# Reshaping a minibinder against the CheY-P phosphatase CheX

The surface this binder covers on CheX, a CheY-P phosphatase from Spirochaetota, is mostly β-strand, with adjoining loops and a short stretch of helix. The binder, 68 residues long, lays two of its own strands against the target's, pairing backbone to backbone.

Target sequence: MKAEWINPFISNAIEVFEQMANIKLEKTNLSLREDPTPSNDISIIVGIAGFIQGQVVYSLKDHTAQRIAQALAPKSTMVIDNAFVESSIAEVANIITGRTTIQLSGQDKILHITPPTIIIGKEYSISFVRLKTIAVNLASRFGTIEVNIAIKEGEI

Starting binder sequence: MSFYDVSFKLSPKELEEFLKNTKDGEKKEFKVSNPFYDPSTDREESLEKRIILVKKGNKVKIIYDNLQ

Backbone model:
């Protein structure tokens, strides 16, 4: 069922942000869209292949990403530059997506994730071929993280 | 914190250059291989995808296609 595939992304996102950065997330909206709509400055796309096929997009504003990266940073981190912010958000996206795909895989079903695609800028939109999107807003003390899930049953 | 493998990246500079150098409605296509490790075969496999940039006025429409 589609809800069975969507809810683990939400629960794992909440758990990962709390466990890794002590950031509480609250779901504030869930909707169906024809395309993901980036309202934000950074988007991380992680591909999914196997019996579930598609991708998930994590989108957020620059200031939100910077504050999250600071919260994730080890105490010894001297510099929070753009590369560190990008890497930190991409790592969290990979961890959430990886945990979710493991949870969904079960005993006989295989799922893989891809290395992320990173898009940074203000004048873009993202669309997916032949897929609708479940859009979830997760509010934090630093701003909103938009999670856009576009997946379907895979061929094999 | 280690760097992660990134399959594809678009920076603000690259988006700005695309908008500057491209006519409205024109497209630019990238084909990208996404490696992954398959523990059942103990081998690196690859997923293929297309990323298509389309100029729409002052915005870039990014079409992400990893469905075969």
């Amino acid at each position: 069922m589609k809800a069975e595939w969507i809810n683990p992304f939400i629960s794992n996102a909440i758990e990962v942000f709390e466990q890794m950065a002590n950031i509480k997330l609250e779901k504030t909206n869930l909707s169906l869209r024809e395309d993901p709509t980036p309202s934000n400055d950074i988007s991380i796309i992680v591909g999914i292949a196997g019996f579930i096929q598609g991708q998930v997009v994590y989108s957020l504003k620059d200031h939100t990403a910077q504050r999250i990266a600071q919260a994730l940073a080890p105490k010894s981190t001297m510099v929070i530059d753009n590369a560190f912010v990008e890497s930190s958000i991409a790592e969290v996206a990979n961890i959430i997506t990886g945990r979710t795909t493991i949870q969904l895989s079960g005993q006989d079903k295989i799922l893989h994730i891809t290395p992320p695609t990173i898009i940074i800028g203000k004048e873009y939109s993202i669309s997916f071929v032949r897929l609708k999107t479940i859009a979830v807003n997760l509010a934090s003390r630093f701003g909103t993280i938009e999670v856009n899930i576009a997946i379907k049953e895979g061929e094999i | 914190m280690s760097f992660y493998d990134v399959s594809f990246k678009l920076s603000p500079k690259e988006l700005e250059e695309f908008l500057k150098n491209t006519k409205d409605g024109e497209k630019k296509e990238f084909k990208v291989s996404n490696p992954f490790y398959d523990p059942s075969t103990d081998r690196e496999e690859s997923l293929e995808k297309r990323i298509i940039l389309v100029k729409k006025g002052n915005k870039v429409k990014i079409i992400y296609d990893n469905l075969q």

All structures and binding outcomes here are computed; none comes from a laboratory measurement. Each mutant carries substitutions in the binder and is compared with the incumbent, the best design up to that point.

## L10E and N58F

Binder Leu10, in the first strand, makes backbone hydrogen bonds to target Ile118 and Ile120 and rests against Ile119. Binder Asn58, in a loop, only grazes target Glu123. The predicted effect of L10E with N58F is strongly unfavorable. No reliable pose emerges. A carboxylate beside an isoleucine is a plausible cause, though N58F may contribute.

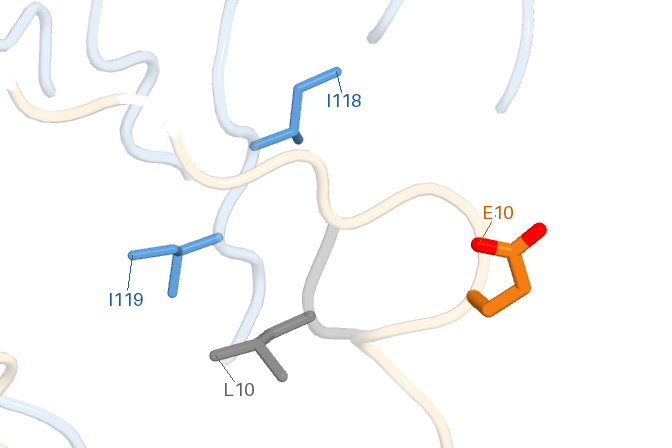
L10E near target Ile118 and Ile119, overlaid on the earlier pose, with the old side chain gray, the new one orange and target residues blue. In every panel, a dashed line is a polar contact in that particular model; only those that persist from model to model count as bonds in the text.

## L47R and I63L

Binder Leu47, in the third strand, lies against target Ala49 and Thr114, while Ile63, in the fourth, brushes target Ser127 and Val129. Set against the incumbent, this mutant is indistinguishable in predicted binding. Arg47 merely skims target Ile156, and Leu63 behaves like its predecessor. A new backbone hydrogen bond from binder Tyr64 to target Val129 may help offset the lost packing.

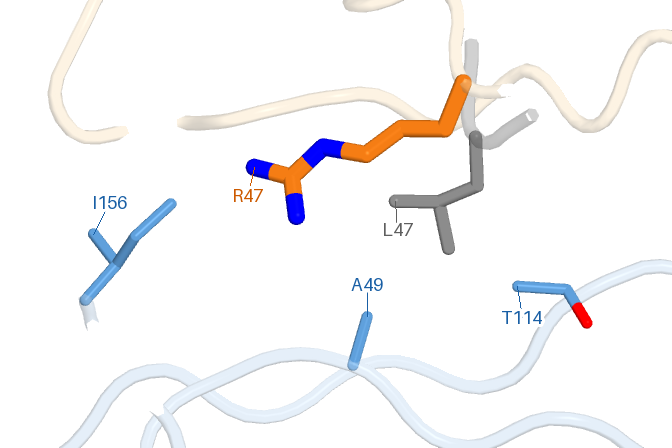
L47R with target Ala49, Thr114 and Ile156.

## K9Y

Binder Lys9, in the first strand, forms a salt bridge with target Glu86 and leans on Ile118. K9Y is one to drop, with far weaker predicted binding. The complex cannot be modelled with confidence. Tyrosine cannot replace the charge pairing, and its ring may fit poorly where a flexible chain lay.

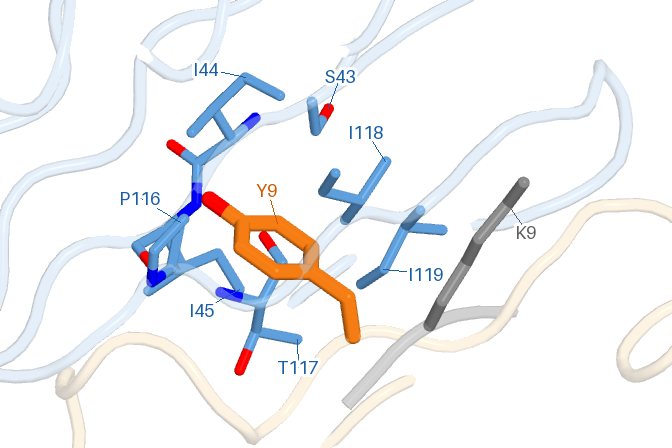
K9Y overlaid on the earlier pose, near target Ile44, Thr117 and Ile118.

## F8L

Binder Phe8, also in the first strand, covers target Thr117 and pairs with the backbone of Ile118. In the model, F8L appears to compromise binding. Leucine keeps both interactions, although binder Pro12 loses touch with target Gly121. Perhaps the phenyl ring's particular shape helps seat this strand.

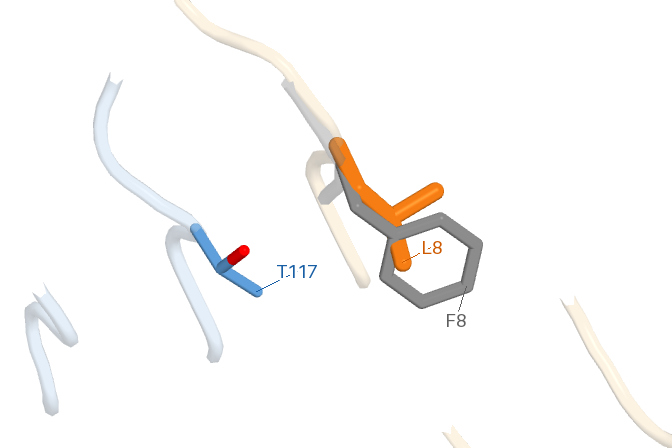
F8L beside target Thr117.

## K59Y and I62M

Both positions lie in the binder's fourth strand. Lys59 contacts target Glu123; Ile62 sits against target Ile119 and Tyr124 and pairs with the backbone of Ser125 and Ser127. With K59Y and I62M, predicted binding deteriorates sharply. There is no trustworthy pose to inspect. Removing a positive charge near a glutamate could be responsible, as could losing a β-branched strand former.

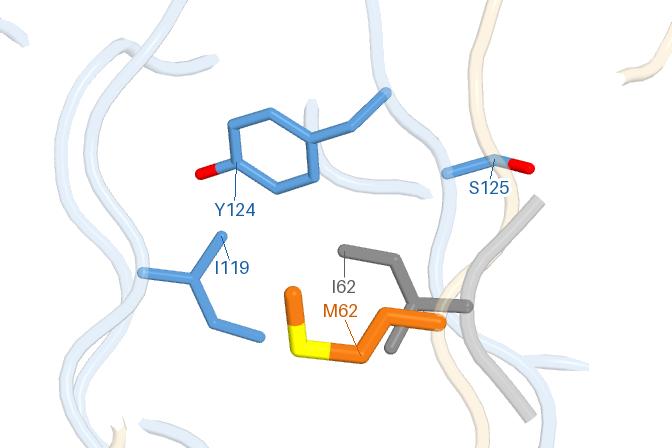
I62M overlaid on the earlier pose, with target Ile119, Tyr124 and Ser125.

## I51Y and L67Y

Binder Ile51, in the third strand, hardly reaches target Thr117, while Leu67, in the tail, contacts target Gln53, Leu131 and Lys152. The computed verdict on I51Y with L67Y is strongly unfavorable. Tyr51 meets Thr117 and hydrogen-bonds to it, but binder Lys49 loses its own bond there, and Tyr67 finds no lasting partner. Either ring may be too bulky for its place.

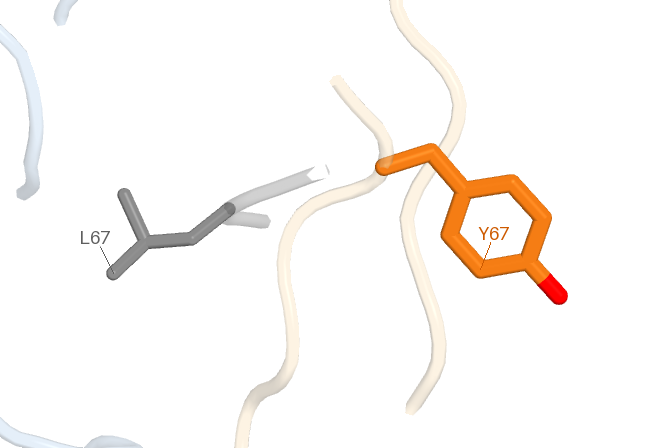
L67Y with the old binder overlaid on the new pose and no target residue near enough to draw.

## Q68N

The binder's last residue, Gln68, makes only glancing contact with target Gln53. Against the incumbent, Q68N is predicted to be superior, and it is carried forward. Asn68 settles against target Ala49 and forms a hydrogen bond, involving backbone, with Gln53. The shorter amide probably lets the tail tuck in, even though binder Leu67 gives up its contacts.

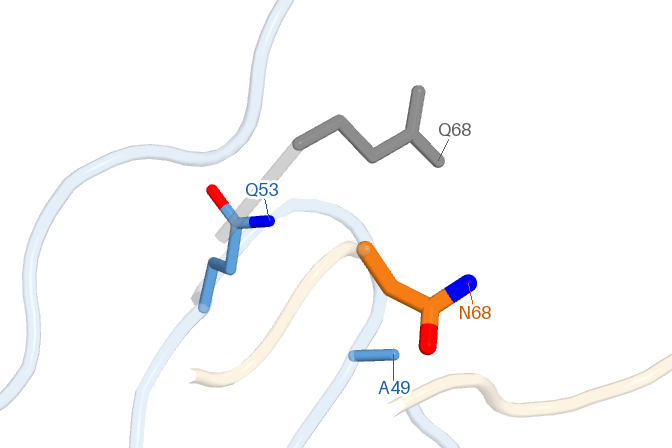
Q68N with target Ala49 and Gln53, the old binder overlaid on the new pose.

## M1I

Binder Met1, at the N-terminus, just brushes target Glu91. M1I brings no predicted gain and no loss. Isoleucine makes no persistent contact, as one might expect of a loose chain end.

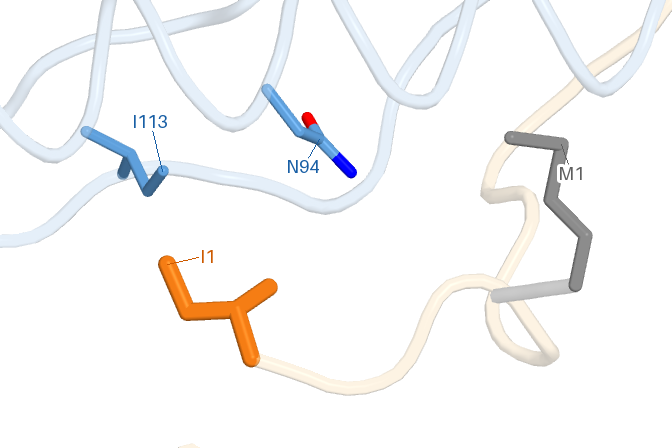
M1I near target Asn94 and Ile113, the old binder overlaid on the new pose.

## M1I and S40F

Binder Met1 again starts from its faint contact with target Glu91, and Ser40, in a loop, grazes target Ile110. The pair appears neutral in the calculation. Ile1 stays free, while Phe40 lies against Ile110. That hydrophobic gain may be cancelled by binder Asn68 leaving target Ala49.

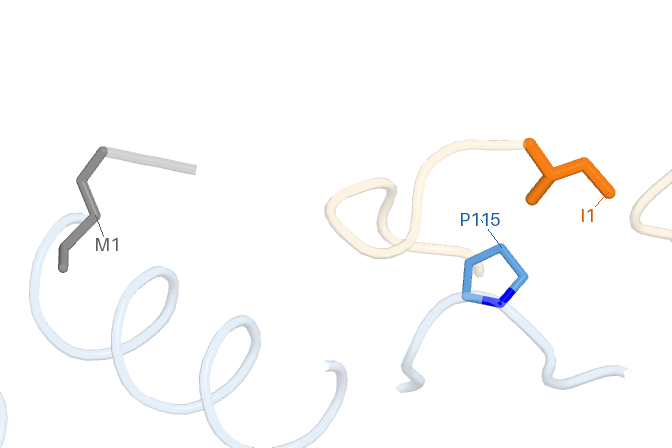
M1I near target Pro115, the old binder overlaid on the new pose.

## F8M and L47S

Binder Phe8 covers target Thr117, and Leu47 now lies against target His112 and Thr114. With F8M and L47S, modelled binding probably deteriorates. Met8 keeps the backbone bond to target Ile118 but lets go of Thr117, and Ser47 scarcely reaches Thr114. Both substitutions reduce packing, so either could account for the decline.

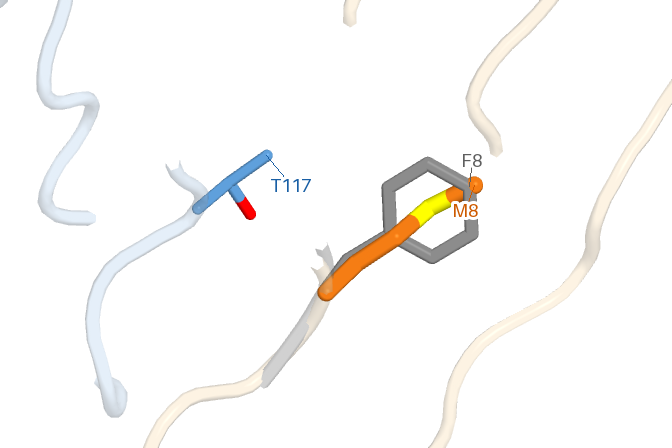
F8M beside target Thr117.

## S2A and K49Y

Binder Ser2, near the N-terminus, has no regular partner, and Lys49, in the third strand, hydrogen-bonds to target Thr117. For S2A with K49Y, the computed call is neutral. Ala2 skims target Glu91, while Tyr49 keeps a hydrogen bond to Thr117 and adds contact with Thr114. A positive charge seems unnecessary here.

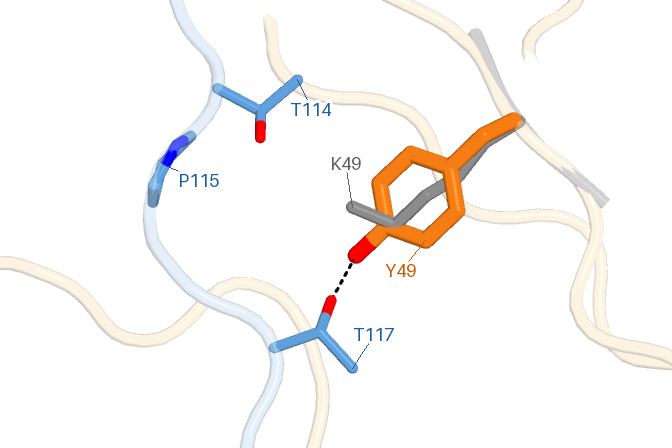
K49Y with target Thr114, Pro115 and Thr117.

## D5F and N34V

Binder Asp5, in the N-terminal loop, and Asn34, in the second strand, both rest on target Pro115. The mutant's predicted binding is inferior to the incumbent's. Phe5 and Val34 still touch Pro115, while binder Asn68 slips off target Ala49. The extra hydrophobicity finds no new partner, and the blame cannot be divided.

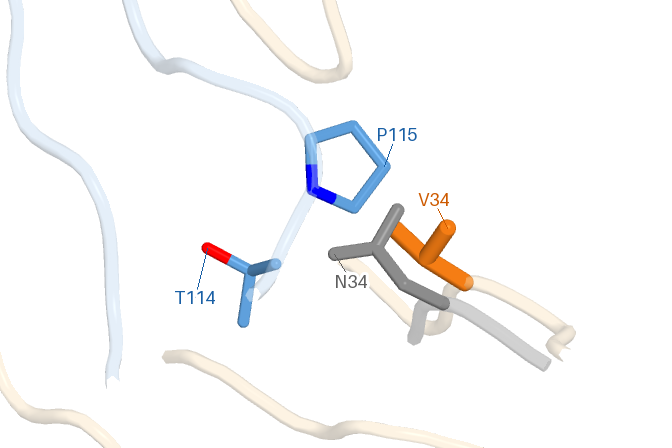
N34V with target Thr114 and Pro115.

## K49I

Binder Lys49 offers its hydrogen bond to target Thr117. K49I neither gains nor loses in predicted binding. Isoleucine contacts target Thr114 instead, and in the binder's tail Leu67 re-engages as Asn68 lets go. The bond to Thr117 looks dispensable.

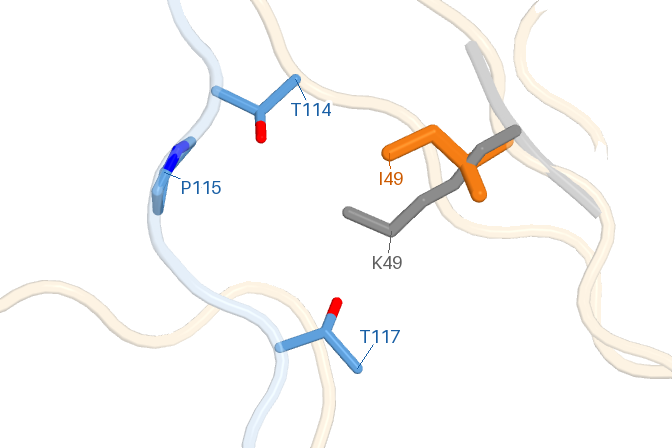
K49I with target Thr114, Pro115 and Thr117.

## F36Y and K49A

Binder Phe36, in the second strand, lies against target His112, and Lys49 still bonds to target Thr117. In the model, F36Y with K49A appears to boost binding, and both substitutions join Q68N in the incumbent. Tyr36 spreads across target Ala49, His112 and Thr114, and binder Tyr37 gains a hydrogen bond, involving backbone, to His112. Ala49 of the binder has no lasting target contact. Trimming the lysine may let the second strand settle closer, but neither substitution is tested alone.

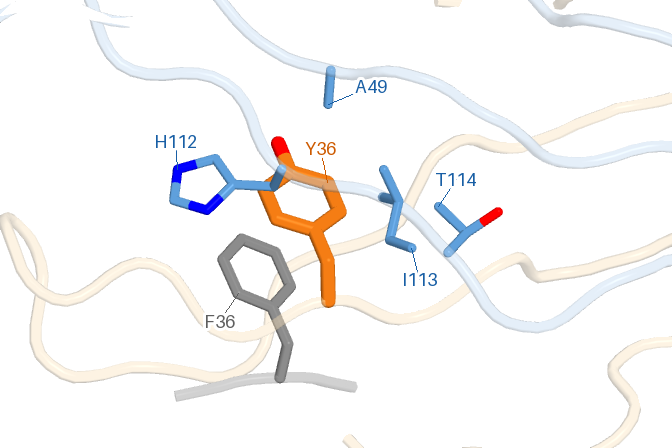
F36Y with target Ala49, His112, Ile113 and Thr114.

## N34R

Binder Asn34 now sits against target Thr114. With N34R, binding is expected to deteriorate. Arginine keeps that contact, so the contacts leave the decline unexplained. A long, charged side chain may be awkward on this largely uncharged patch.

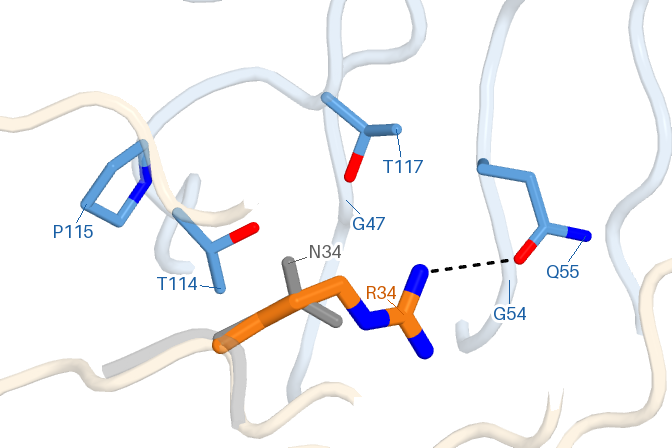
N34R among target Gly47, Gln55, Thr114, Pro115 and Thr117.

## F8Y

Binder Phe8 still covers target Thr117 and pairs with Ile118. The predicted effect of F8Y is unfavorable. Tyrosine preserves both interactions, but binder Tyr36 loses target Thr114, and binder Leu47 loses target Gly47 and Ile48. Given the leucine result too, the site seems to prefer phenylalanine's exact size and nonpolar tip.

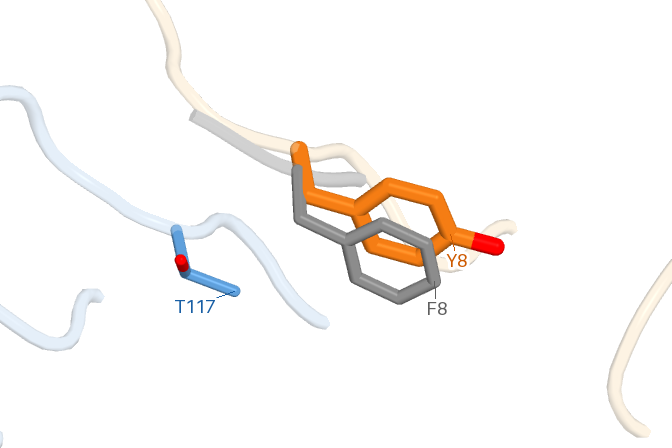
F8Y beside target Thr117.

## D5T and L47F

Binder Asp5 touches target Pro115, and Leu47 nestles among target Gly47, Ile48, Ala49, Gln53 and Thr114. Compared with the incumbent, D5T with L47F is computed to be inferior. Thr5 keeps Pro115, and Phe47 keeps its partners except Gln53. However, binder Ser7 and Pro35 lose interactions with target Pro115, and Tyr36 leaves Thr114. The larger ring may displace its neighbors, although D5T could also matter.

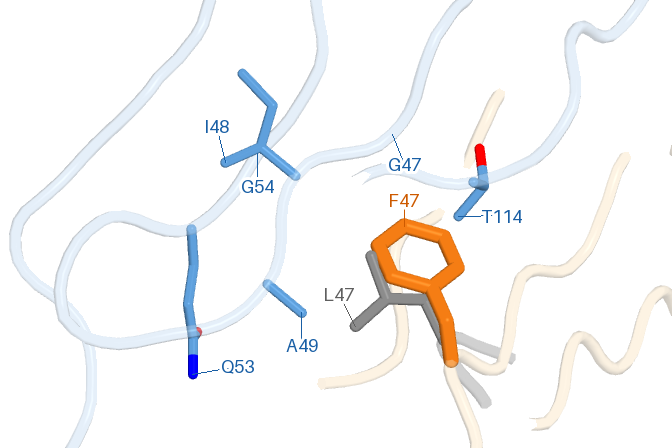
L47F with target Gly47, Ile48, Ala49, Gln53 and Thr114.

## F3L

Binder Phe3, in the N-terminal loop, has no consistent contact with the target. F3L makes no predicted difference either way. Leucine is equally unengaged, which probably explains the tolerance.

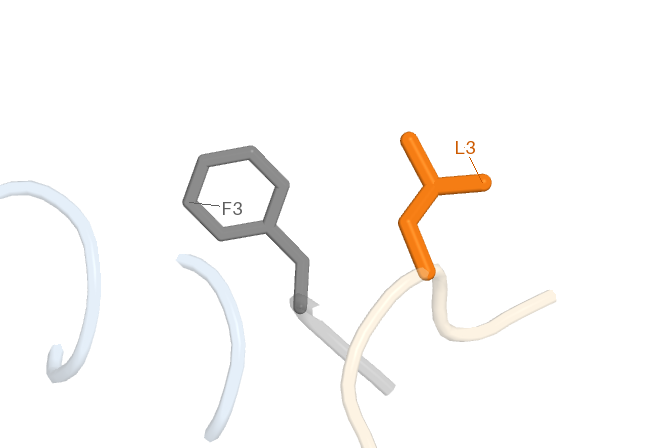
F3L with the old binder overlaid on the new pose and no target residue near enough to draw.

## What CheX wants from a binder

The best design carries F36Y, K49A and Q68N. Its interface is modelled with confidence, and its predicted binding is far better than the starting design's.

Final binder sequence: MSFYDVSFKLSPKELEEFLKNTKDGEKKEFKVSNPYYDPSTDREESLEARIILVKKGNKVKIIYDNLN

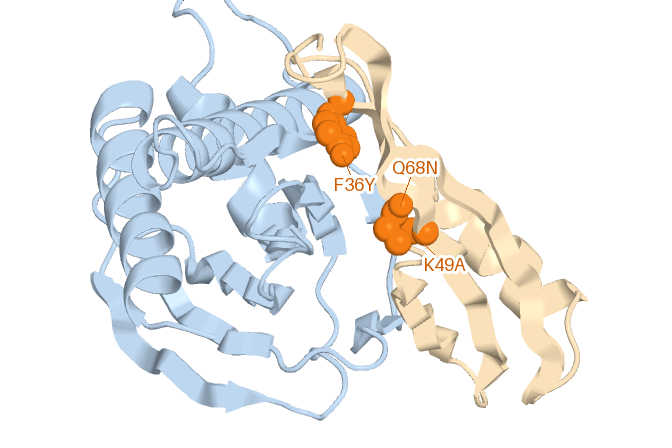
The final complex, with the target pale blue, the binder pale orange and side chains that differ from the start as orange spheres.

The predictions favor preserving both strand pairings: binder residues 7 to 10 along target Pro116 to Ile120, and 60 to 64 along target Glu123 to Val129. In the first, they favor phenylalanine at 8 over target Thr117 and lysine at 9 facing Glu86. Hydrophobic Leu10 and Ile62 against target Ile119, and Lys59 beside Glu123, also look worth keeping, although each is changed only in a pair.

Around target Ala49, Gln53, His112 and Thr114, the favored binder combination is tyrosine at 36 with alanine at 49, leucine at 47, and compact asparagines at 34 and 68. The binder's first three positions seem tolerant and offer little.

The models argue against swapping Phe8 even for a close relative, replacing Lys9 with a ring, or putting arginine at 34. More tentatively, they disfavor charge at 10 and added aromatic bulk at 47, 51 or 67, since a fresh contact can come at the cost of existing ones.